# Side-chain swaps in a nanobody directed at a LAGLIDADG homing endonuclease domain

The nanobody covered a largely helical surface of its target, a LAGLIDADG homing endonuclease domain-containing protein from Bacillaceae. This surface ran from an acidic edge, across leucines surrounding an asparagine and a tyrosine, to a hydrophobic patch near the end of the chain. All structures and binding effects described here were computed, and none of the nanobodies was made or assayed.

Target sequence: MEAWEAAYIAGIIDGEGSITLTRMHESEHRRPCISIASTDKELLTYVQTLTGGSIINKKNYNPEKHKDSYTLYIKKKDDVLLLLNYITHYLRVDKKRNRAFWILKLY

Starting nanobody sequence: QVQLVESGGGLVQAGGSLRLSCAASGFRVRTYAMGWYRQAPGKQRELVAAIELGGITTYGDSVKGRFTISRGNAKNTVYLQMNSLSVEDTAVYYCARALPGTPELREASDVEYWGQGTQVTVSS

Here is the predicted structure of the unmutated complex.
């Protein structure tokens, strides 16, 4: 990943993304996760080529009034840590940058 | 707990070759920038070779073309292949892992964890 690609992804995550610890099931330990939501699937498809992960279509229960939305999830621990090590210094939202560093120190 | 354990050092004749290994535990070598530094007697510790998060490799000017850094992700190990060794390559060699959020290694201040070091001695 080039520096400009890392900076671009960091900008998207600052605006539209989440850096979280989450459980898939109550019996599991928390895992780091990065997600990006958008109605523009082509944005997420491009980001996916750099980060990996899975794009999930959120169901639009009222399609006459709303566009479909999509979420790119990066859930594999090693993939999350790799991405955070690329982008963390480019994150401009303090809460997200601090959470990214905290995850890198914890995991 | 993070550990870096070097092996493969020793005594070698000038013109010879050695392969250093750095077995890592407590993290995956694929997720951090990794490198080899060396320290000769009376000198500061200097970068020998680094492998970035994307797999791009960089080398100190004095070793370029002779040394090769690589990752063995399955064995969670980083290697340094050293060819055409000369007396000037005599030093303690250290495996290094970058600080979090640091995609490249350039200076010793970029390193969070060091191995114990392995001695390489090149005789004429």
């Amino acid at each position: 990943m080039e520096a400009w690609e890392a900076a671009y992804i960091a900008g998207i995550i600052d605006g539209e993304g989440s850096i979280t610890l989450t459980r898939m099931h109550e019996s599991e330990h928390r895992r780091p996760c990065i997600s990006i939501a958008s109605t523009d699937k082509e944005l997420l498809t491009y980001v996916q080529t750099l980060t990996g992960g899975s794009i999930i279509n959120k169901k639009n229960y009222n399609p006459e009034k709303h566009k479909d939305s999509y979420t790119l999830y990066i859930k594999k621990k090693d993939d999350v840590l790799l991405l955070l090590n690329y982008i963390t210094h480019y994150l401009r939202v303090d809460k997200k940058r601090n959470r990214a560093f905290w995850i890198l120190k914890l995991y | 707990q993070v550990q870096l354990v070097e092996s493969g050092g020793g005594l070698v004749q000038a013109g010879g070759s050695l392969r250093l290994s750095c077995a890592a535990s407590g993290f995956r070598v694929r997720t951090y920038a990794m490198g080899w530094y060396r320290q000769a007697p009376g000198k500061q510790r200097e970068l020998v070779a680094a492998i970035e998060l994307g797999g791009i490799t960089t080398y100190g000017d004095s070793v370029k073309g002779r040394f090769t850094i690589s990752r063995g992700n399955a064995k969670n190990t980083v290697y340094l292949q050293m060819n055409s060794l000369s007396v000037e390559d005599t030093a303690v060699y250290y495996c290094a892992r970058a600080l979090p959020g640091t995609p490249e290694l350039r200076e010793a201040s970029d390193v969070e964890y060091w191995g114990q070091g392995t001695q390489v001695t090149v005789s004429s």

Residues were numbered sequentially along each chain, without an antibody numbering scheme. In the starting binder's CDR1, Arg28 and Arg30 met the acidic edge at target Asp78, while Thr31 and Tyr32 reached target Asn85. Binder Leu53 and Gly54 in CDR2 lay against target Tyr86. In CDR3, Pro100 rested on target Leu104 and Gly101 hydrogen-bonded to target Asn85. Each variant was built on and compared with the incumbent, the best design up to that point.

## Gly54 to Val

Swapping binder Gly54 to Val in CDR2 was predicted to weaken binding greatly. The glycine backbone had hydrogen-bonded to target Tyr86, and the variant could not be placed reliably on the target. A branched side chain may have crowded this turn or disfavored the backbone shape needed for the bond.

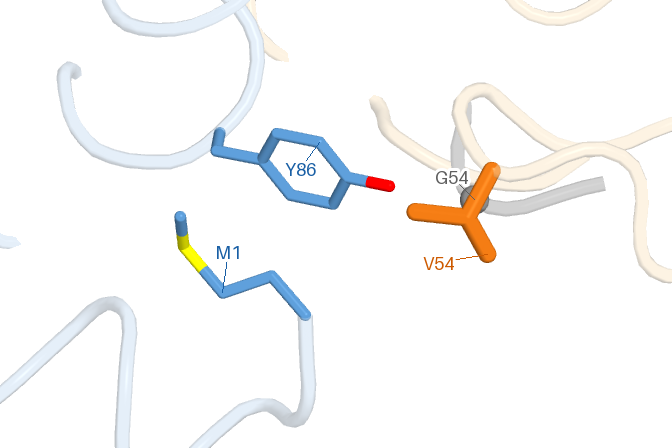
Gly54 to Val near target Met1 and Tyr86, with the old side chain in gray, the new one in orange and target residues in blue. These views use one predicted model apiece and draw its polar contacts as dashes; some don't hold up in repeat predictions, and the text doesn't count them.

## Arg30 to Met

With Arg30 changed to Met in CDR1, the nanobody was far less likely to bind, by the model. Arginine had formed salt bridges with target Asp78 and Asp79, and no dependable complex emerged without it. Methionine is long and flexible but neutral, which suggested that charge mattered here.

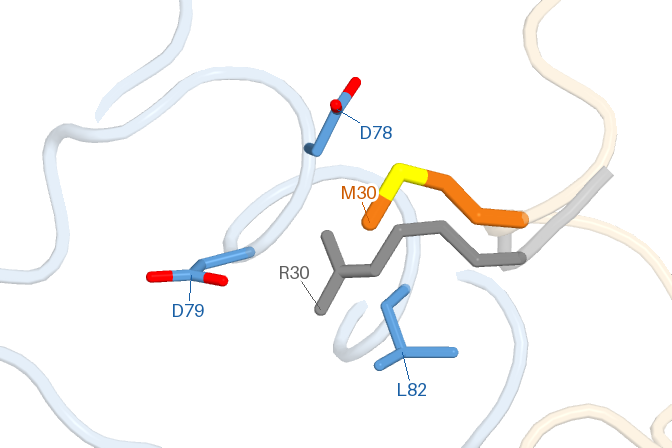
Arg30 to Met beside target Asp78, Asp79 and Leu82.

## Arg30 to Ser

The swap of binder Arg30 to Ser was predicted to be severely damaging. The binding geometry became uncertain, probably because serine, although polar, had neither the charge nor the reach to replace the salt bridges to the target's aspartates.

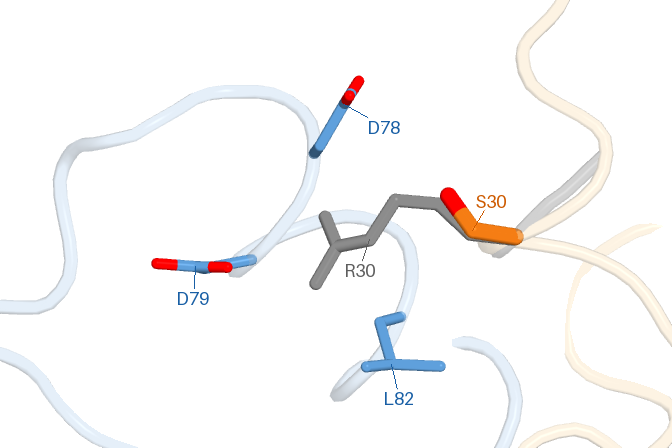
Arg30 to Ser, laid onto the incumbent's pose, with target Asp78, Asp79 and Leu82.

## Leu53 to Ile

Changing binder Leu53 to Ile in CDR2 was predicted to be very harmful. Leucine had nestled against target Leu82, Asn85 and Tyr86, whereas the variant found no convincing position. The isomers are similarly hydrophobic, so the branch nearer the backbone in isoleucine was the likely difficulty.

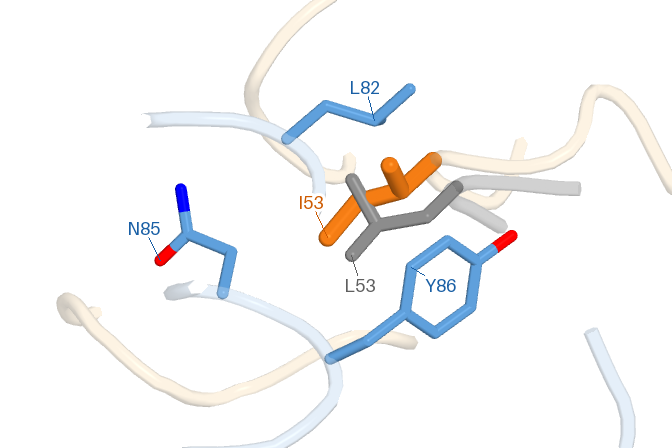
Leu53 to Ile facing target Leu82, Asn85 and Tyr86.

## Gly101 to Thr

In CDR3, Gly101 to Thr was predicted to weaken binding sharply. The glycine backbone had made a hydrogen bond to target Asn85, and the variant's placement was unresolved. So close an approach to the target helix may have left no room for a side chain.

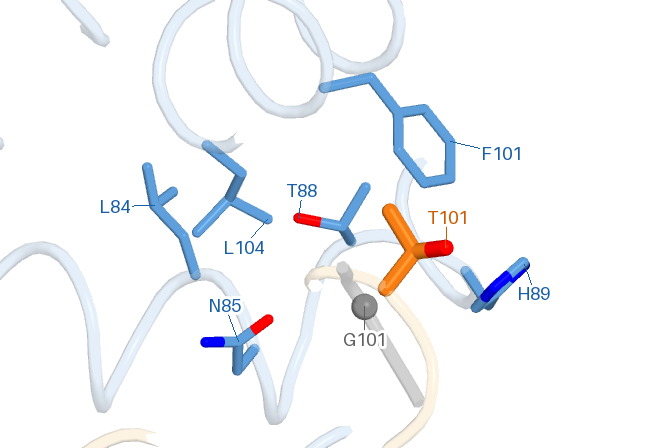
Gly101 to Thr, superimposed on the incumbent's pose, near target Leu84, Asn85, Thr88, Phe101 and Leu104.

## Leu53 to Tyr

By the model, Leu53 to Tyr made the nanobody much less likely to bind. No trustworthy arrangement replaced the leucine's fit against target Leu82, Asn85 and Tyr86. A rigid phenol ring was perhaps too large for that space.

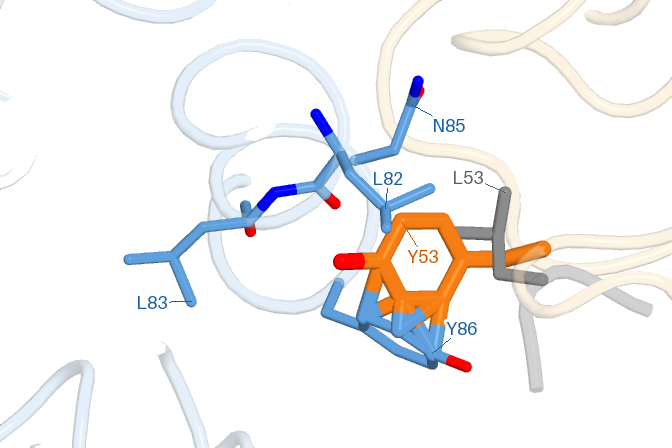
Leu53 to Tyr with target Leu82, Leu83, Asn85 and Tyr86.

## Gly101 to Asn

The swap of binder Gly101 to Asn was predicted to be highly damaging. The complex was too uncertain to show whether the backbone bond to target Asn85 survived. Asparagine can adopt some backbone shapes typical of glycine, so this result, taken with that for threonine, hinted at a lack of space.

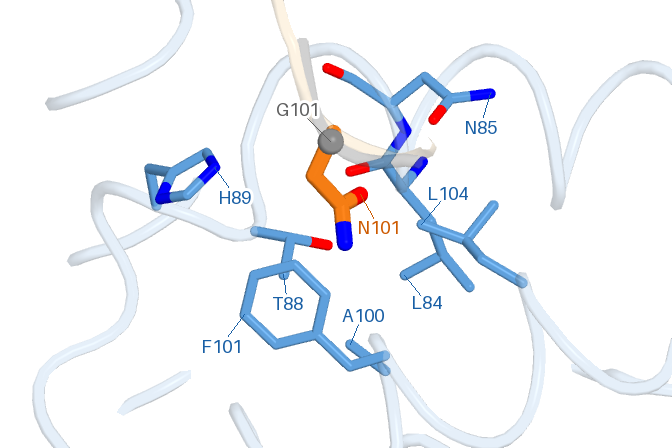
Gly101 to Asn, overlaid on the incumbent's pose, among target Leu84, Asn85, Thr88, Phe101 and Leu104.

## Pro103 to Ser

Changing Pro103 to Ser in CDR3 was predicted to weaken binding substantially. Proline had only grazed target Asn85, yet the variant had no well-defined binding mode. That slight contact did not explain the loss, although the proline ring may have held the loop in shape.

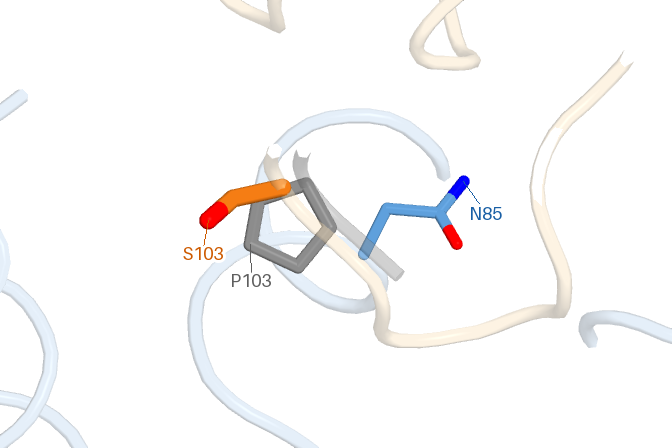
Pro103 to Ser near target Asn85.

## Tyr32 to Leu

The CDR1 swap Tyr32 to Leu was predicted to be very harmful. Tyrosine had lain against target Asn85 and hydrogen-bonded to the backbone of target Leu104. With leucine the nanobody could not be positioned with confidence, plausibly because the shorter side chain could not span those residues.

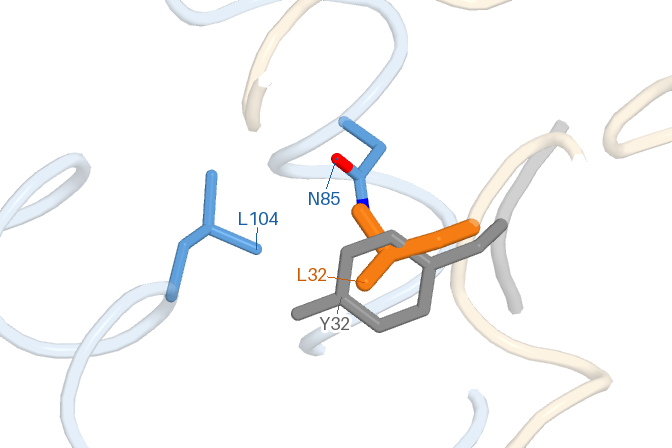
Tyr32 to Leu with target Asn85 and Leu104.

## Leu53 to Phe

A variant carrying Leu53 to Phe was far less likely to bind, by the model. The packing against target Leu82, Asn85 and Tyr86 gave way to an ill-defined complex. Because phenylalanine lacks the hydroxyl of tyrosine, shape seemed a better explanation than polarity for the losses at this position.

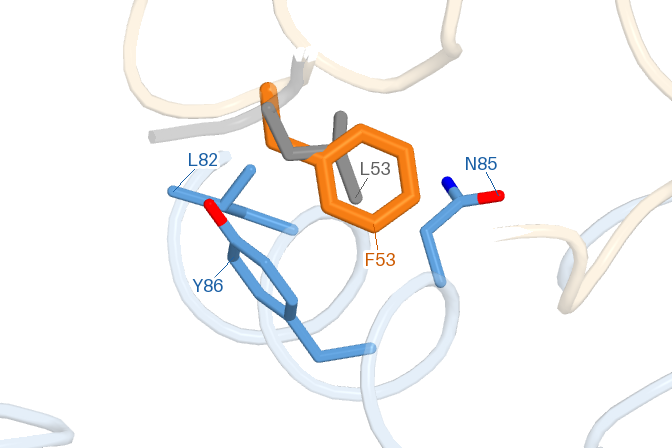
Leu53 to Phe beside target Leu82, Asn85 and Tyr86.

## Tyr32 to Trp

Swapping binder Tyr32 to Trp was predicted to strengthen binding greatly. Tryptophan kept the contact with target Asn85 and packed against target Leu104, in place of the hydrogen bond to that residue's backbone. Elsewhere, binder Arg30 lost its salt bridge to target Asp79. The broader indole ring presumably buried enough nonpolar surface to outweigh these losses. This variant replaced the starting design as the incumbent.

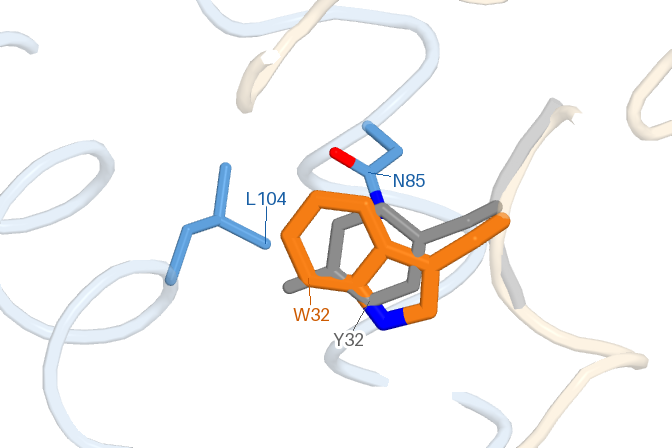
Tyr32 to Trp with target Asn85 and Leu104.

## Leu53 to Ile alongside Trp32

In the binder carrying Trp32, Leu53 to Ile was predicted to weaken binding. Isoleucine still touched target Asn85 and Tyr86 but lost the leucine's contact with target Leu82. The penalty was milder than in the starting design, possibly because Trp32 helped hold the complex together, and Leu53 was retained.

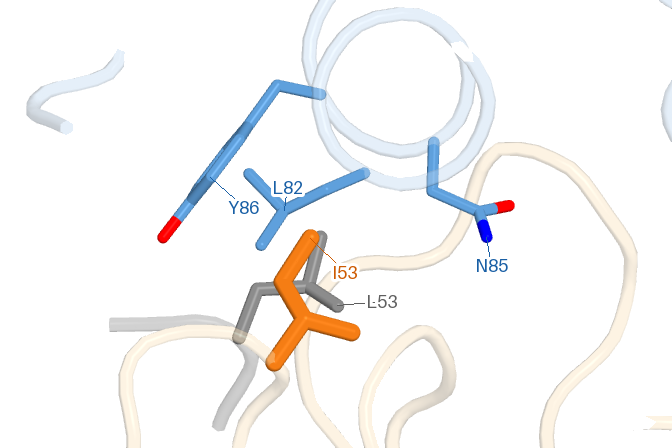
Leu53 to Ile next to target Leu82, Asn85 and Tyr86.

## Glu107 to Ser

The swap of binder Glu107 to Ser in CDR3 was predicted to be advantageous. Neither residue engaged the target consistently, and binder Arg30 ceased to pack against target Asp78 while keeping the salt bridge. The contacts did not account for the gain, although shedding a negative charge might suit a partly acidic site. Ser107 was carried forward with Trp32.

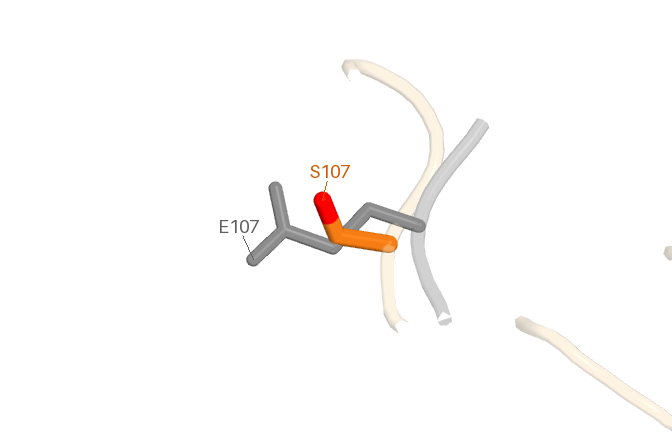
Glu107 to Ser, with no target residue close enough to be drawn.

## Pro100 to Tyr

In CDR3, Pro100 to Tyr was predicted to be strongly damaging. Proline had sat on target Phe101 and Leu104. Tyrosine kept the former and reached target Thr88, but left Leu104. A backbone-to-backbone hydrogen bond gained between binder Gly101 and target Asn85 did not compensate. The compact proline probably fitted the hydrophobic patch better and may also have stiffened the loop.

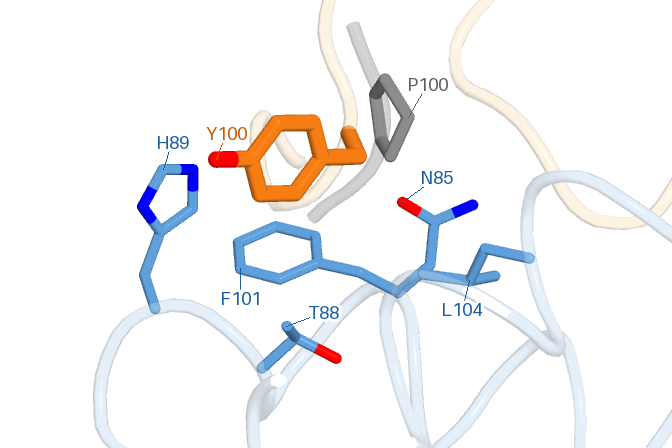
Pro100 to Tyr among target Asn85, Thr88, His89, Phe101 and Leu104.

## Trp32 to Ser

Changing Trp32 to Ser left the nanobody much less likely to bind, by the model. The indole had covered target Asn85 and Leu104, whereas serine made no lasting contact. Together with the leucine and tyrosine results, this suggested a preference for a large, flat side chain.

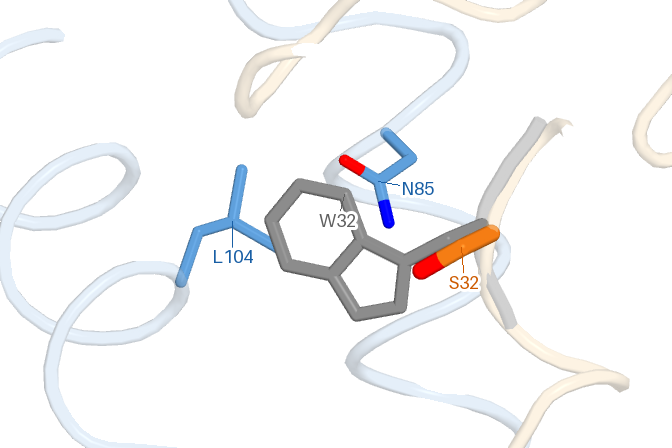
Trp32 to Ser opposite target Asn85 and Leu104.

## Thr102 to His

The CDR3 swap Thr102 to His was predicted to be tolerated, leaving binding about the same. Threonine had only brushed target Asn85. Histidine leaned on target His89, and binder Arg30 regained its packing against target Asp78. The added contacts brought no clear benefit, perhaps because they lay at the rim of the site, and the incumbent kept Thr102.

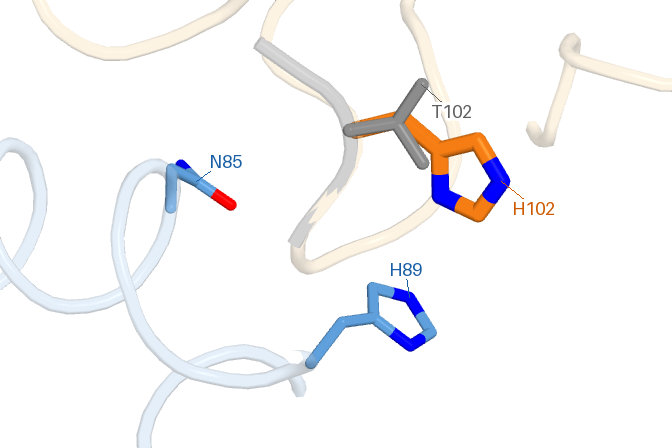
Thr102 to His near target Asn85 and His89.

## Arg30 to Trp

Swapping binder Arg30 to Trp was predicted to be harmful. The salt bridge to target Asp78 was replaced by glancing contact with target Asp78 and Leu82. Binder Arg28 gained packing against that aspartate, while binder Pro103 lost its contact with target Tyr86. As with methionine and serine, a neutral residue appeared to suit the acidic edge less well than arginine.

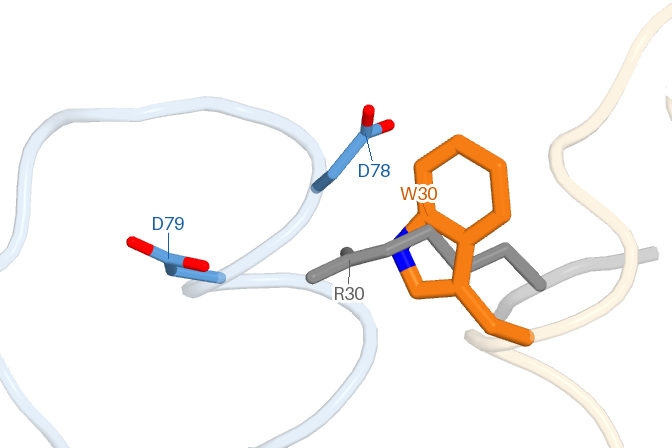
Arg30 to Trp beside target Asp78 and Asp79.

## Leu105 to Ile

Changing binder Leu105 to Ile in CDR3 was predicted to be helpful. Neither side chain had a persistent partner on the target, so the contacts offered no explanation, though an effect on loop conformation was possible. Ile105 joined Trp32 and Ser107 in the incumbent.

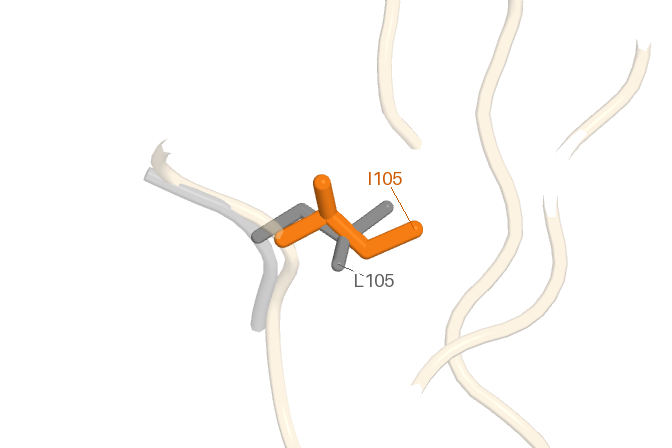
Leu105 to Ile, with no target residue near enough to appear.

## Ile56 to Thr

In CDR2, Ile56 to Thr was predicted to be harmless, with no appreciable gain. Neither residue was in steady contact with the target, which may explain why a smaller, more polar side chain mattered so little. The incumbent was unchanged.

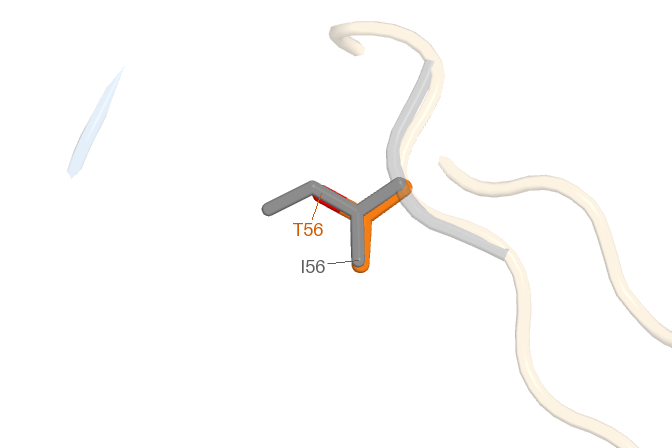
Ile56 to Thr, with no target residue within drawing range.

## The resulting design and the target's preferences

The best design carried Tyr32 to Trp, Leu105 to Ile and Glu107 to Ser. By the model, it was far more likely to bind than the starting nanobody, and its interface was predicted with confidence.

Final nanobody sequence: QVQLVESGGGLVQAGGSLRLSCAASGFRVRTWAMGWYRQAPGKQRELVAAIELGGITTYGDSVKGRFTISRGNAKNTVYLQMNSLSVEDTAVYYCARALPGTPEIRSASDVEYWGQGTQVTVSS

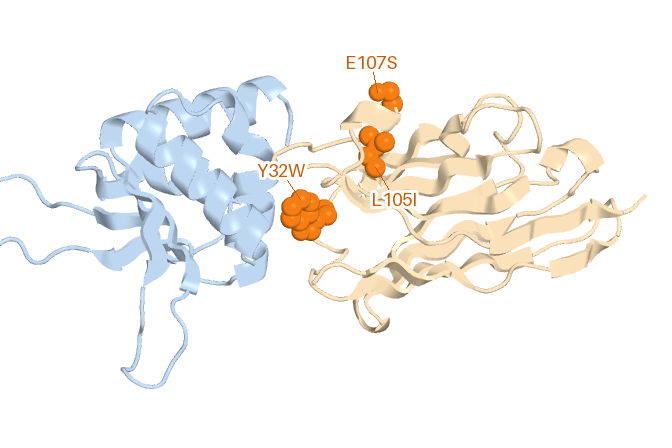
The whole final complex, with the target in pale blue, the binder in pale orange and the side chains that differ from the start as orange spheres.

The predictions favored a binder that surrounded target Asn85 and covered the neighboring hydrophobic residues with closely fitting side chains. This meant a broad aromatic ring at binder position 32, best supplied by tryptophan, against target Asn85 and Leu104. It also meant leucine at binder position 53, against target Leu82, Asn85 and Tyr86, and proline at binder position 100, on target Phe101 and Leu104. Binder Thr31, which was never varied, contacted target Asp78, Leu81 and Leu82 and made a backbone hydrogen bond to Asn85.

Glycine was favored at binder positions 54 and 101, where the backbone bonded to target Tyr86 and Asn85, respectively, and proline at binder position 103, beside target Tyr86. Positive charge appeared to suit the acidic edge. Binder Arg30 outperformed every replacement tried, although in the final complex the salt bridge to target Asp78 came from binder Arg28. Away from direct contact, the predictions preferred Ile105 and Ser107 in the binder and tolerated threonine at position 56, as they did histidine at position 102 on the rim.

The binder changes to avoid, by these predictions, were adding a side chain at either glycine, replacing either proline, shrinking residue 32, placing isoleucine or an aromatic ring at position 53, and removing the charge at position 30.